The target is a DUF697 domain-containing protein from Burkholderiales, possibly just one domain of it. The site is a largely helical surface with an adjoining loop, where hydrophobic side chains lie near positively charged ones.

Target sequence: MANELFLPPSTLEDIEATKSRCKALVTKRALMSAGVSMVPIPGLDFATDVGLLMRLLPEINRLFGLTPAQIERLNPRKQILVYRAMVTFGGALIGRLVTQSLVIQTLKSVGIRLTTKQATKYVPIAGQALSAALGFTAIRYVGLKHIEDCVRVLKGVINDEQQAAAGYPKAERVR

The binder is a nanobody, numbered sequentially along its chain rather than by an antibody scheme.

Starting sequence: QVQLQESGGGLVQPGGSLRLSCAASGTGFNLGDMGWYRQAPGKERELVASIFSDDDTIYAESVEGRFTISRDNVKNTLYLQMNSLKPEDTAMYYCRDYLTNSWGQGTQVTVSS

Backbone model:
């Protein structure tokens, strides 16, 4: 199957398998970004990190079946369940075209979070870490967080499908 | 600034074992995402093993099953247990902290009869 219209994983076992595959992909790409250079490069090497995430985040969406194109090909009932789960459980990246501005915003917010977490432990170096060394950690954090958001959305869809199949009424099912 | 100091290298016969240590120091430092790298003369530095903040690990294919990465967060020390050493494991071994991109100065491991 070569097309981008693959269905989302539909069982908990398949979700876990996809999670593991994506985690390995994220970790491999973050290690490639880290490279072996001992010489600090001024700035965050931000363009490289942005470019890597511009490729990585859509691939995670594709493997979970959660690109806009994949969602649009679902039957209308499943589309509603997916969008509802995205509002309830999802992060900012699911079901969207991953734009450069969104990646830049994500990296900046993660960089602040990472330097704040490390400030209690690395106060003298927090600015230096932000400028030179955040590539691996930021990419892995962003990637893993996004994977967890995808997993949460799909588990929500499975739960809602099971309740609908069992015939249990919900007040909001009248639409 | 994080300071990393490797130790535990030396001369060992093929089939032998060594345990490398990497002591980490610096105000407020705790071990997170870290790795061991090595560089043989005339070769590029290569990844040997990494351990991450969620305790997941990755090994180079050439060392998997023989080397074990671990850490002690109380002592702020990263370890590499190297078993069944081969002459091709001869290299300078470096520890690295990924968050700060800090490297130690290295410890030499030489495997020869």
């Amino acid at each position: 199957m070569a097309n981008e219209l693959f269905l989302p994983p539909s069982t908990l076992e398949d979700i876990e398998a996809t999670k593991s595959r994506c985690k390995a992909l994220v970790t491999k790409r973050a290690l490639m970004s880290a490279g072996v250079s001992m010489v600090p490069i001024p700035g965050l090497d931000f363009a490289t990190d942005v470019g890597l995430l511009m490729r990585l985040l859509p691939e995670i969406n594709r493997l979970f079946g959660l690109t806009p194109a994949q969602i649009e090909r679902l039957n209308p009932r499943k589309q509603i369940l997916v969008y509802r789960a995205m509002v309830t459980f999802g992060g900012a990246l699911i079901g969207r075209l991953v734009t450069q501005s969104l990646v830049i915003q994500t990296l900046k917010s993660v960089g602040i979070r990472l330097t704040t977490k490390q400030a209690t432990k690395y106060v003298p170096i927090a600015g230096q870490a932000l400028s030179a060394a955040l590539g691996f950690t930021a990419i892995r954090y962003v990637g893993l967080k996004h994977i967890e958001d995808c997993v949460r959305v799909l588990k929500g869809v499975i739960n809602d499908e099971q309740q609908a199949a069992a015939g249990y009424p919900k007040a909001e099912r009248v639409r | 600034q994080v300071q990393l100091q490797e130790s535990g290298g030396g001369l060992v016969q093929p089939g032998g074992s060594l345990r490398l240590s990497c002591a980490a120091s610096g105000t407020g430092f705790n071990l997170g995402d870290m790795g061991w790298y090595r560089q043989a003369p005339g070769k590029e530095r290569e990844l040997v093993a990494s351990i991450f903040s969620d305790d997941d690990t990755i090994y180079a294919e050439s060392v998997e099953g023989r080397f074990t990465i671990s850490r002690d967060n109380v002592k702020n020390t990263l370890y590499l247990q190297m078993n069944s050493l081969k002459p091709e494991d001869t290299a300078m071994y470096y520890c690295r902290d990924y968050l700060t991109n800090s490297w130690g100065q290295g410890t030499q491991v030489t495997v020869s009869s």

All structures and outcomes here are computed, not measured, with each effect coming from a comparison of modelled interfaces. Every variant is built on the baseline, the best design so far, and compared with it.

## Variant 1: Positions 29 and 58

The binder's Phe29, in CDR1, rests against target Tyr122, and its Ile58, in CDR2, against target Leu31. What happens on changing phenylalanine 29 to tyrosine and isoleucine 58 to valine?

Prediction: The pair is predicted to boost binding and becomes the baseline. Val58 keeps the target Leu31 contact, while Tyr29 only grazes target Lys121. These contacts don't explain the gain, and neither edit can claim it alone.

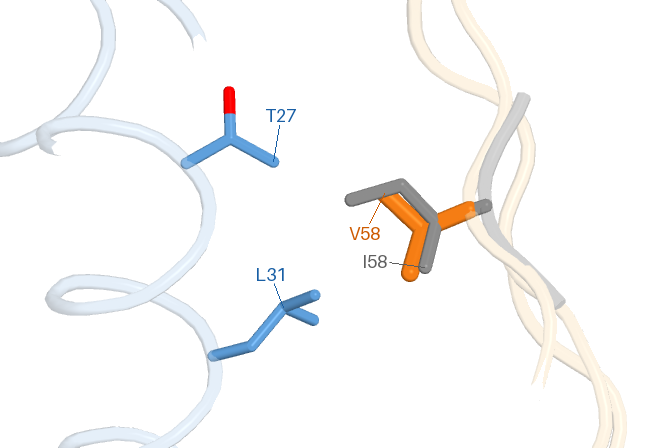
Isoleucine 58 to valine near target Thr27 and Leu31, with the old side chain gray, the new one orange and target residues blue. Dashes in these pictures mark polar contacts in a single prediction; a bond that most other predictions lack is treated as absent in the text.

## Variant 2: Position 53

The binder's Ser53, in CDR2, has no steady partner on the target. How does serine 53 to tyrosine fare?

Prediction: Predicted binding is improved, and the edit is kept. Tyr53 packs against target Leu144, although binder Tyr98 loses touch with target Ala34. The ring probably covers hydrophobic surface that serine cannot reach.

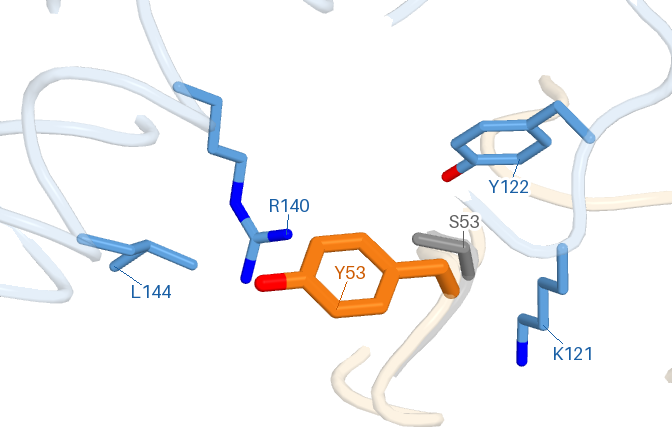
Serine 53 to tyrosine, with target Lys121, Tyr122, Arg140 and Leu144.

## Variant 3: Positions 30 and 31

In CDR1, Asn30 brushes target Tyr122 and Val123, while the binder's own Leu31 makes no lasting contact. What follows from asparagine 30 to aspartate with leucine 31 to isoleucine?

Prediction: Predicted binding is sharply reduced, so the baseline stays. The variant has no reliable placement on the target. Isoleucine branches close to the backbone and might disturb the loop, but the edits are not separated here.

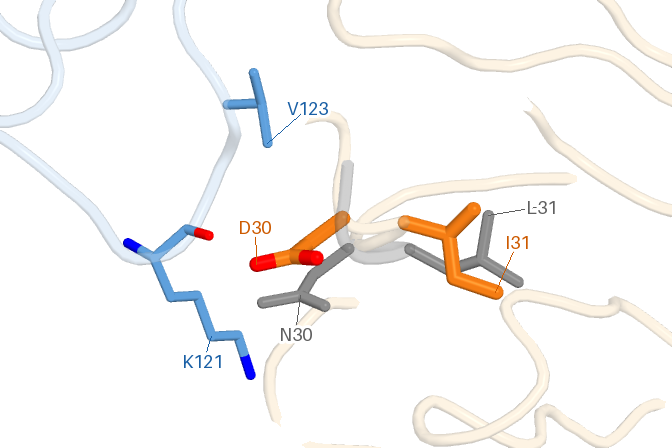
Asparagine 30 to aspartate and leucine 31 to isoleucine, overlaid on the baseline pose near target Lys121 and Val123.

## Variant 4: Positions 28 and 52

The binder's Gly28, in CDR1, has no regular contact, while Phe52, in CDR2, nestles against target Thr27, Phe136 and Arg140. What about glycine 28 to serine plus phenylalanine 52 to arginine?

Prediction: These edits are predicted to diminish binding greatly and are dropped. No convincing complex emerges. Trading a packed ring for a positive charge beside target Arg140 is a plausible cause, though Ser28 may contribute.

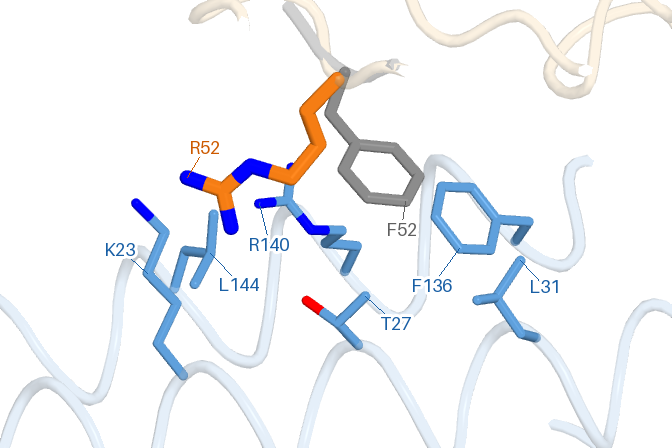
Phenylalanine 52 to arginine, overlaid on the baseline pose among target Lys23, Thr27, Phe136 and Arg140.

## Variant 5: Positions 28, 29 and 50

The binder's Gly28 has no steady partner, Tyr29 now skims target Val123, and Ser50, in CDR2, skims target Leu31. What comes of glycine 28 to methionine, tyrosine 29 to tryptophan and serine 50 to glycine?

Prediction: Predicted binding is improved, and all three edits carry forward. The binder shifts, with Met28 packing against target Gln118, Trp29 grazing it and Gly50 making no steady contact. Binder Tyr98 regains target Ala34. The new seating may matter more than any single side chain.

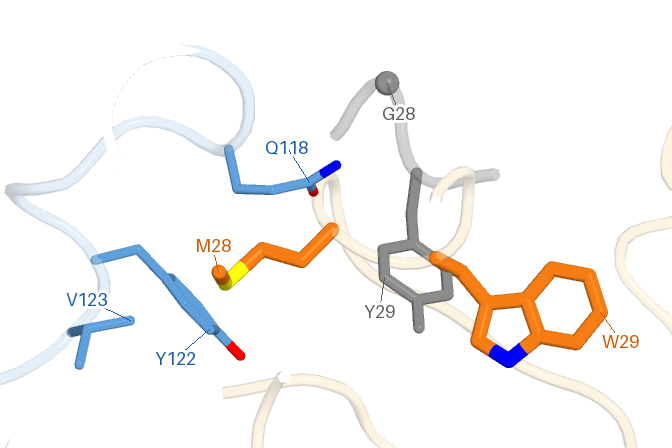
Glycine 28 to methionine and tyrosine 29 to tryptophan, with target Gln118, Tyr122 and Val123.

## Variant 6: Position 96

The binder's Arg96, in CDR3, hydrogen-bonds to the backbone of target Ala34 and Gly35 and leans on Ala34. What does arginine 96 to serine do?

Prediction: This one edit is predicted to diminish binding severely, and Arg96 stays. The variant's position on the target becomes uncertain. Serine is probably too short to reach the backbone that arginine holds.

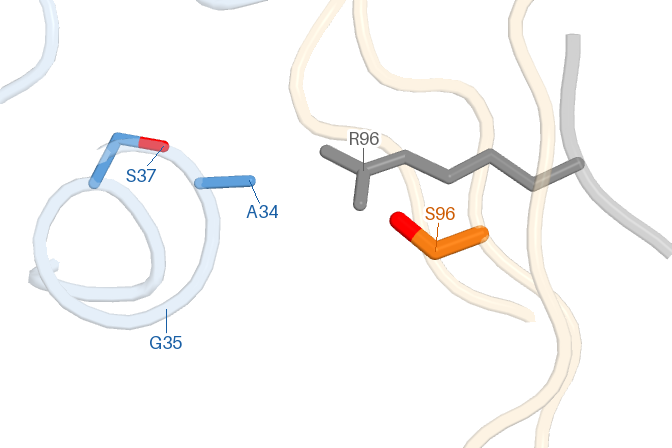
Arginine 96 to serine, with target Ala34, Gly35 and Ser37.

## Variant 7: Positions 28 and 54

The binder's Met28 lies against target Gln118, and Asp54, in CDR2, forms salt bridges with target Lys23 and Arg140. What is the effect of methionine 28 to serine with aspartate 54 to tyrosine?

Prediction: Predicted binding is greatly reduced, and the baseline holds. Ser28 only brushes target Thr120, and Tyr54 finds no steady partner. Binder Phe52 gains target Leu31, but Tyr53 comes away from target Tyr141 and Leu144. Losing the charge pairing likely loosens CDR2, although the edits are tested together.

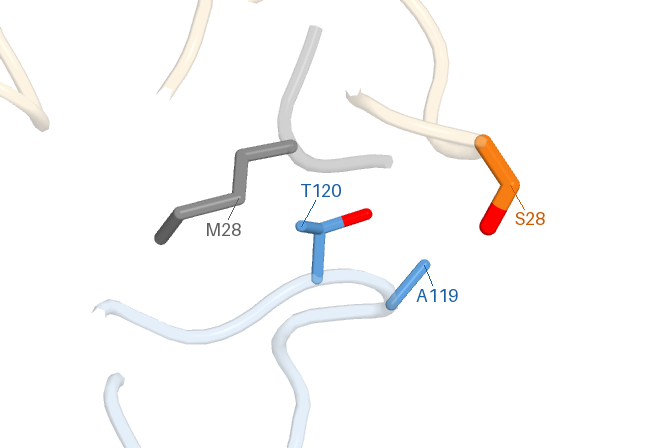
Methionine 28 to serine near target Ala119 and Thr120, with the old binder overlaid on the new pose.

## Variant 8: Position 56

The binder's Asp56, in CDR2, touches target Lys23 and forms a salt bridge with target Arg140. Where does aspartate 56 to tyrosine lead?

Prediction: The edit is predicted to boost binding and joins the baseline. Tyr56 packs against target Lys23 and Thr27, and binder Phe52 picks up target Leu31. A ring lying along lysine's hydrocarbon stem may be worth more than the lost salt bridge, especially with binder Asp54 still supplying a negative charge.

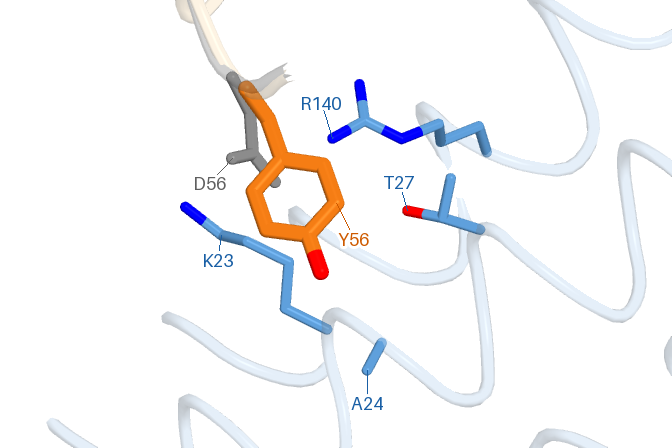
Aspartate 56 to tyrosine, with target Lys23, Ala24, Thr27 and Arg140.

## Variant 9: Position 56 again

The binder's Tyr56 now covers target Lys23 and Thr27. How does tyrosine 56 to leucine compare?

Prediction: Predicted binding is reduced, so tyrosine remains. Leu56 touches target Thr27 but not Lys23, the binder shifts, and its Leu99 loses target Gln118. Hydrophobicity alone seems insufficient without the ring's reach.

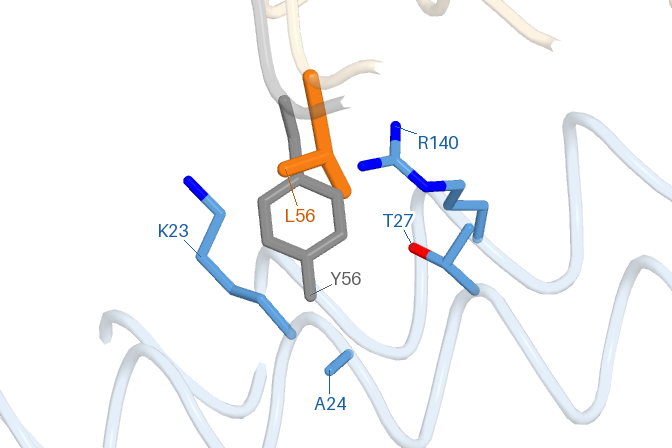
Tyrosine 56 to leucine, with target Lys23, Ala24, Thr27 and Arg140.

## Variant 10: Position 30

In the current baseline, binder Asn30 hydrogen-bonds to target Gln118. What does asparagine 30 to aspartate do alone?

Prediction: Predicted binding is essentially unchanged, and the edit is not kept. Asp30 has no steady contact, suggesting that the hydrogen bond is dispensable. This casts suspicion on Ile31 in variant 3, though that variant had a different baseline.

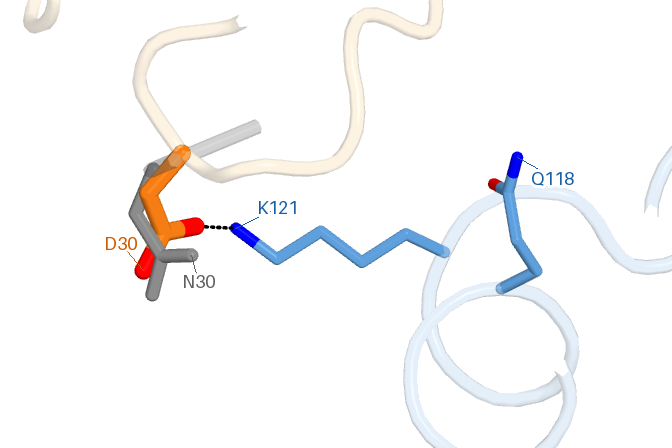
Asparagine 30 to aspartate, with target Gln118 and Lys121.

## Variant 11: Position 28

The binder's Met28 now only grazes target Gln118. Does methionine 28 to aspartate make a difference?

Prediction: Predicted binding stays about level, and Met28 remains. Asp28 settles against target Thr120. Such different side chains faring alike suggests a tolerant position, and points toward the edit at 54 as the trouble in variant 7.

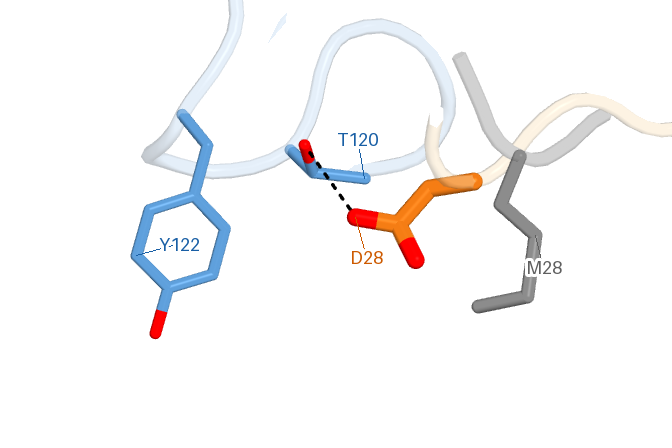
Methionine 28 to aspartate, with target Thr120 and Tyr122.

## Variant 12: Positions 30, 54 and 96

The binder's Asn30 bonds to target Gln118, Asp54 pairs with target Lys23 and Arg140, and Arg96 bonds to the backbone of target Ala34 and Gly35. What results from asparagine 30 to isoleucine, aspartate 54 to histidine and arginine 96 to glycine?

Prediction: Predicted binding is drastically reduced, and none of the edits is kept. The binder finds no dependable placement. Losing Arg96 could be enough, judging by variant 6, and histidine also lacks the negative charge of Asp54.

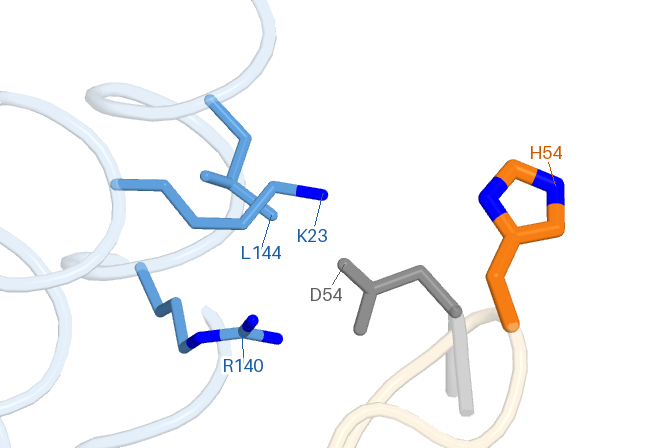
Aspartate 54 to histidine, overlaid on the baseline pose near target Lys23, Arg140 and Leu144.

## Variant 13: Positions 30 and 99

The binder's Asn30 bonds to target Gln118, while Leu99, in CDR3, sits against target Gln118 and Thr137. What about asparagine 30 to aspartate with leucine 99 to phenylalanine?

Prediction: Little changes in predicted binding, so the baseline stands. Asp30 brushes target Gln118. Phe99 keeps leucine's partners and adds target Leu114 and Leu134. Since Asp30 alone is neutral, the ring appears to fit without bringing a net benefit.

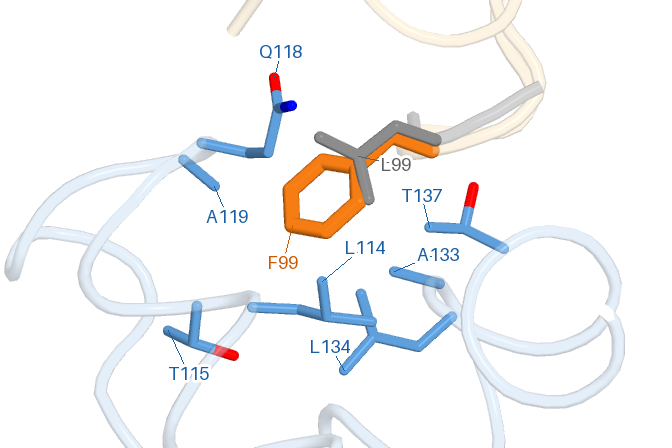
Leucine 99 to phenylalanine, with target Leu114, Gln118, Leu134 and Thr137.

## Variant 14: Positions 33, 56 and 101

The binder's Asp33, in CDR1, packs against target Phe136 and hydrogen-bonds to target Thr137. Tyr56 covers target Lys23 and Thr27, and Asn101, in CDR3, skims target Ser37 and Met38. How do aspartate 33 to proline, tyrosine 56 to phenylalanine and asparagine 101 to glycine fare?

Prediction: Together they are predicted to diminish binding steeply and are set aside. No trustworthy arrangement of the complex appears. Proline cannot make aspartate's side-chain hydrogen bond and may distort the backbone, but the other edits could share the blame.

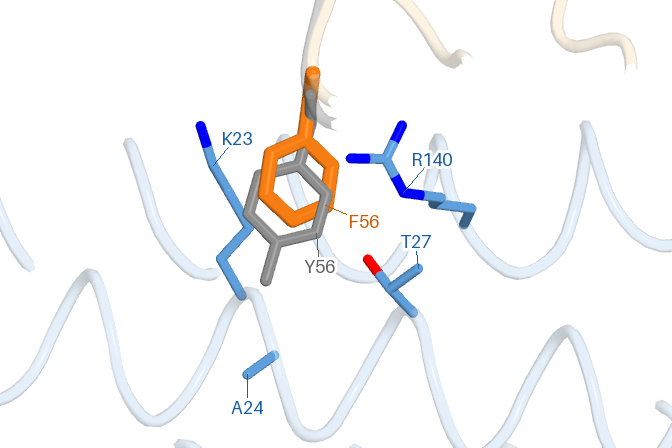
Tyrosine 56 to phenylalanine, overlaid on the baseline pose near target Lys23, Ala24, Thr27 and Arg140.

## Variant 15: Positions 33 and 99

The binder's Asp33 meets target Phe136 and Thr137, and Leu99 meets target Gln118 and Thr137. What happens with aspartate 33 to tyrosine and leucine 99 to tyrosine?

Prediction: Predicted binding is heavily reduced, leaving the baseline in place. The variant cannot be positioned with confidence. Because phenylalanine fits at 99, crowding at 33 is the likelier cause, though the hydroxyl of Tyr99 may also be unwelcome.

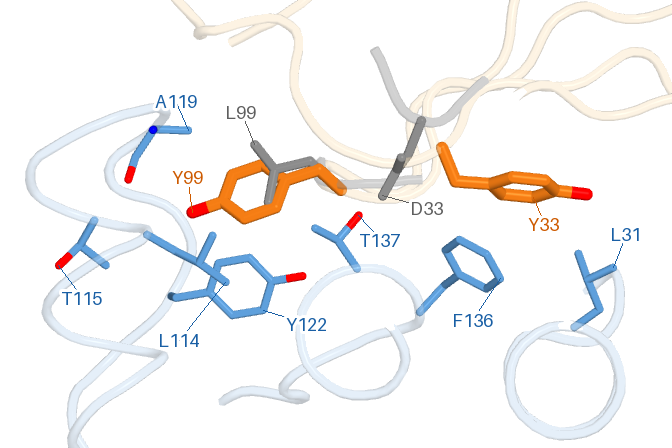
Aspartate 33 to tyrosine and leucine 99 to tyrosine, overlaid on the baseline pose near target Leu114, Tyr122, Phe136 and Thr137.

## The best design

Variant 8 is the best overall, with a confidently modelled interface and predicted binding far above the start. Its changes are Met28, Trp29, Gly50, Tyr53, Tyr56 and Val58.

Final sequence: QVQLQESGGGLVQPGGSLRLSCAASGTMWNLGDMGWYRQAPGKERELVAGIFYDDYTVYAESVEGRFTISRDNVKNTLYLQMNSLKPEDTAMYYCRDYLTNSWGQGTQVTVSS

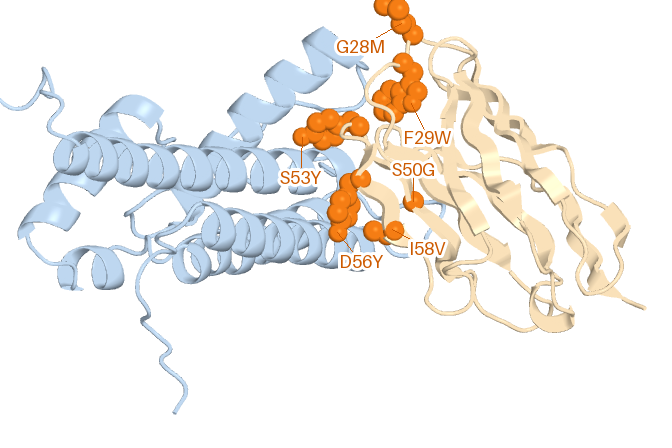
The final complex, with the target pale blue, the binder pale orange and side chains that differ from the start as orange spheres.

## What this target wants

The predictions favor an arginine at binder position 96, reaching the backbone of target Ala34 and Gly35. Nearby, the binder's framework residues Tyr37, Arg45 and Trp103 cover target Val36, and Tyr98 packs against target Leu31, Ala34 and Phe136, though none of these is varied here.

In CDR2, they favor aromatic rings around an acid. Tyr53 covers target Tyr141 and Leu144, Tyr56 lies along target Lys23 and Thr27, Phe52 sits against target Phe136, and Asp54 pairs with target Lys23 and Arg140. Asp33 in CDR1 also looks worth keeping for its bond to target Thr137. The case for binder positions 33, 52 and 54 rests on combined edits.

Binder positions 28 and 30 tolerate aspartate, and 99 takes leucine or phenylalanine. The predictions argue against shortening Arg96 or putting leucine at 56 and, more tentatively, against removing the acid at 54, a positive charge at 52, isoleucine at 31, and proline or tyrosine at 33.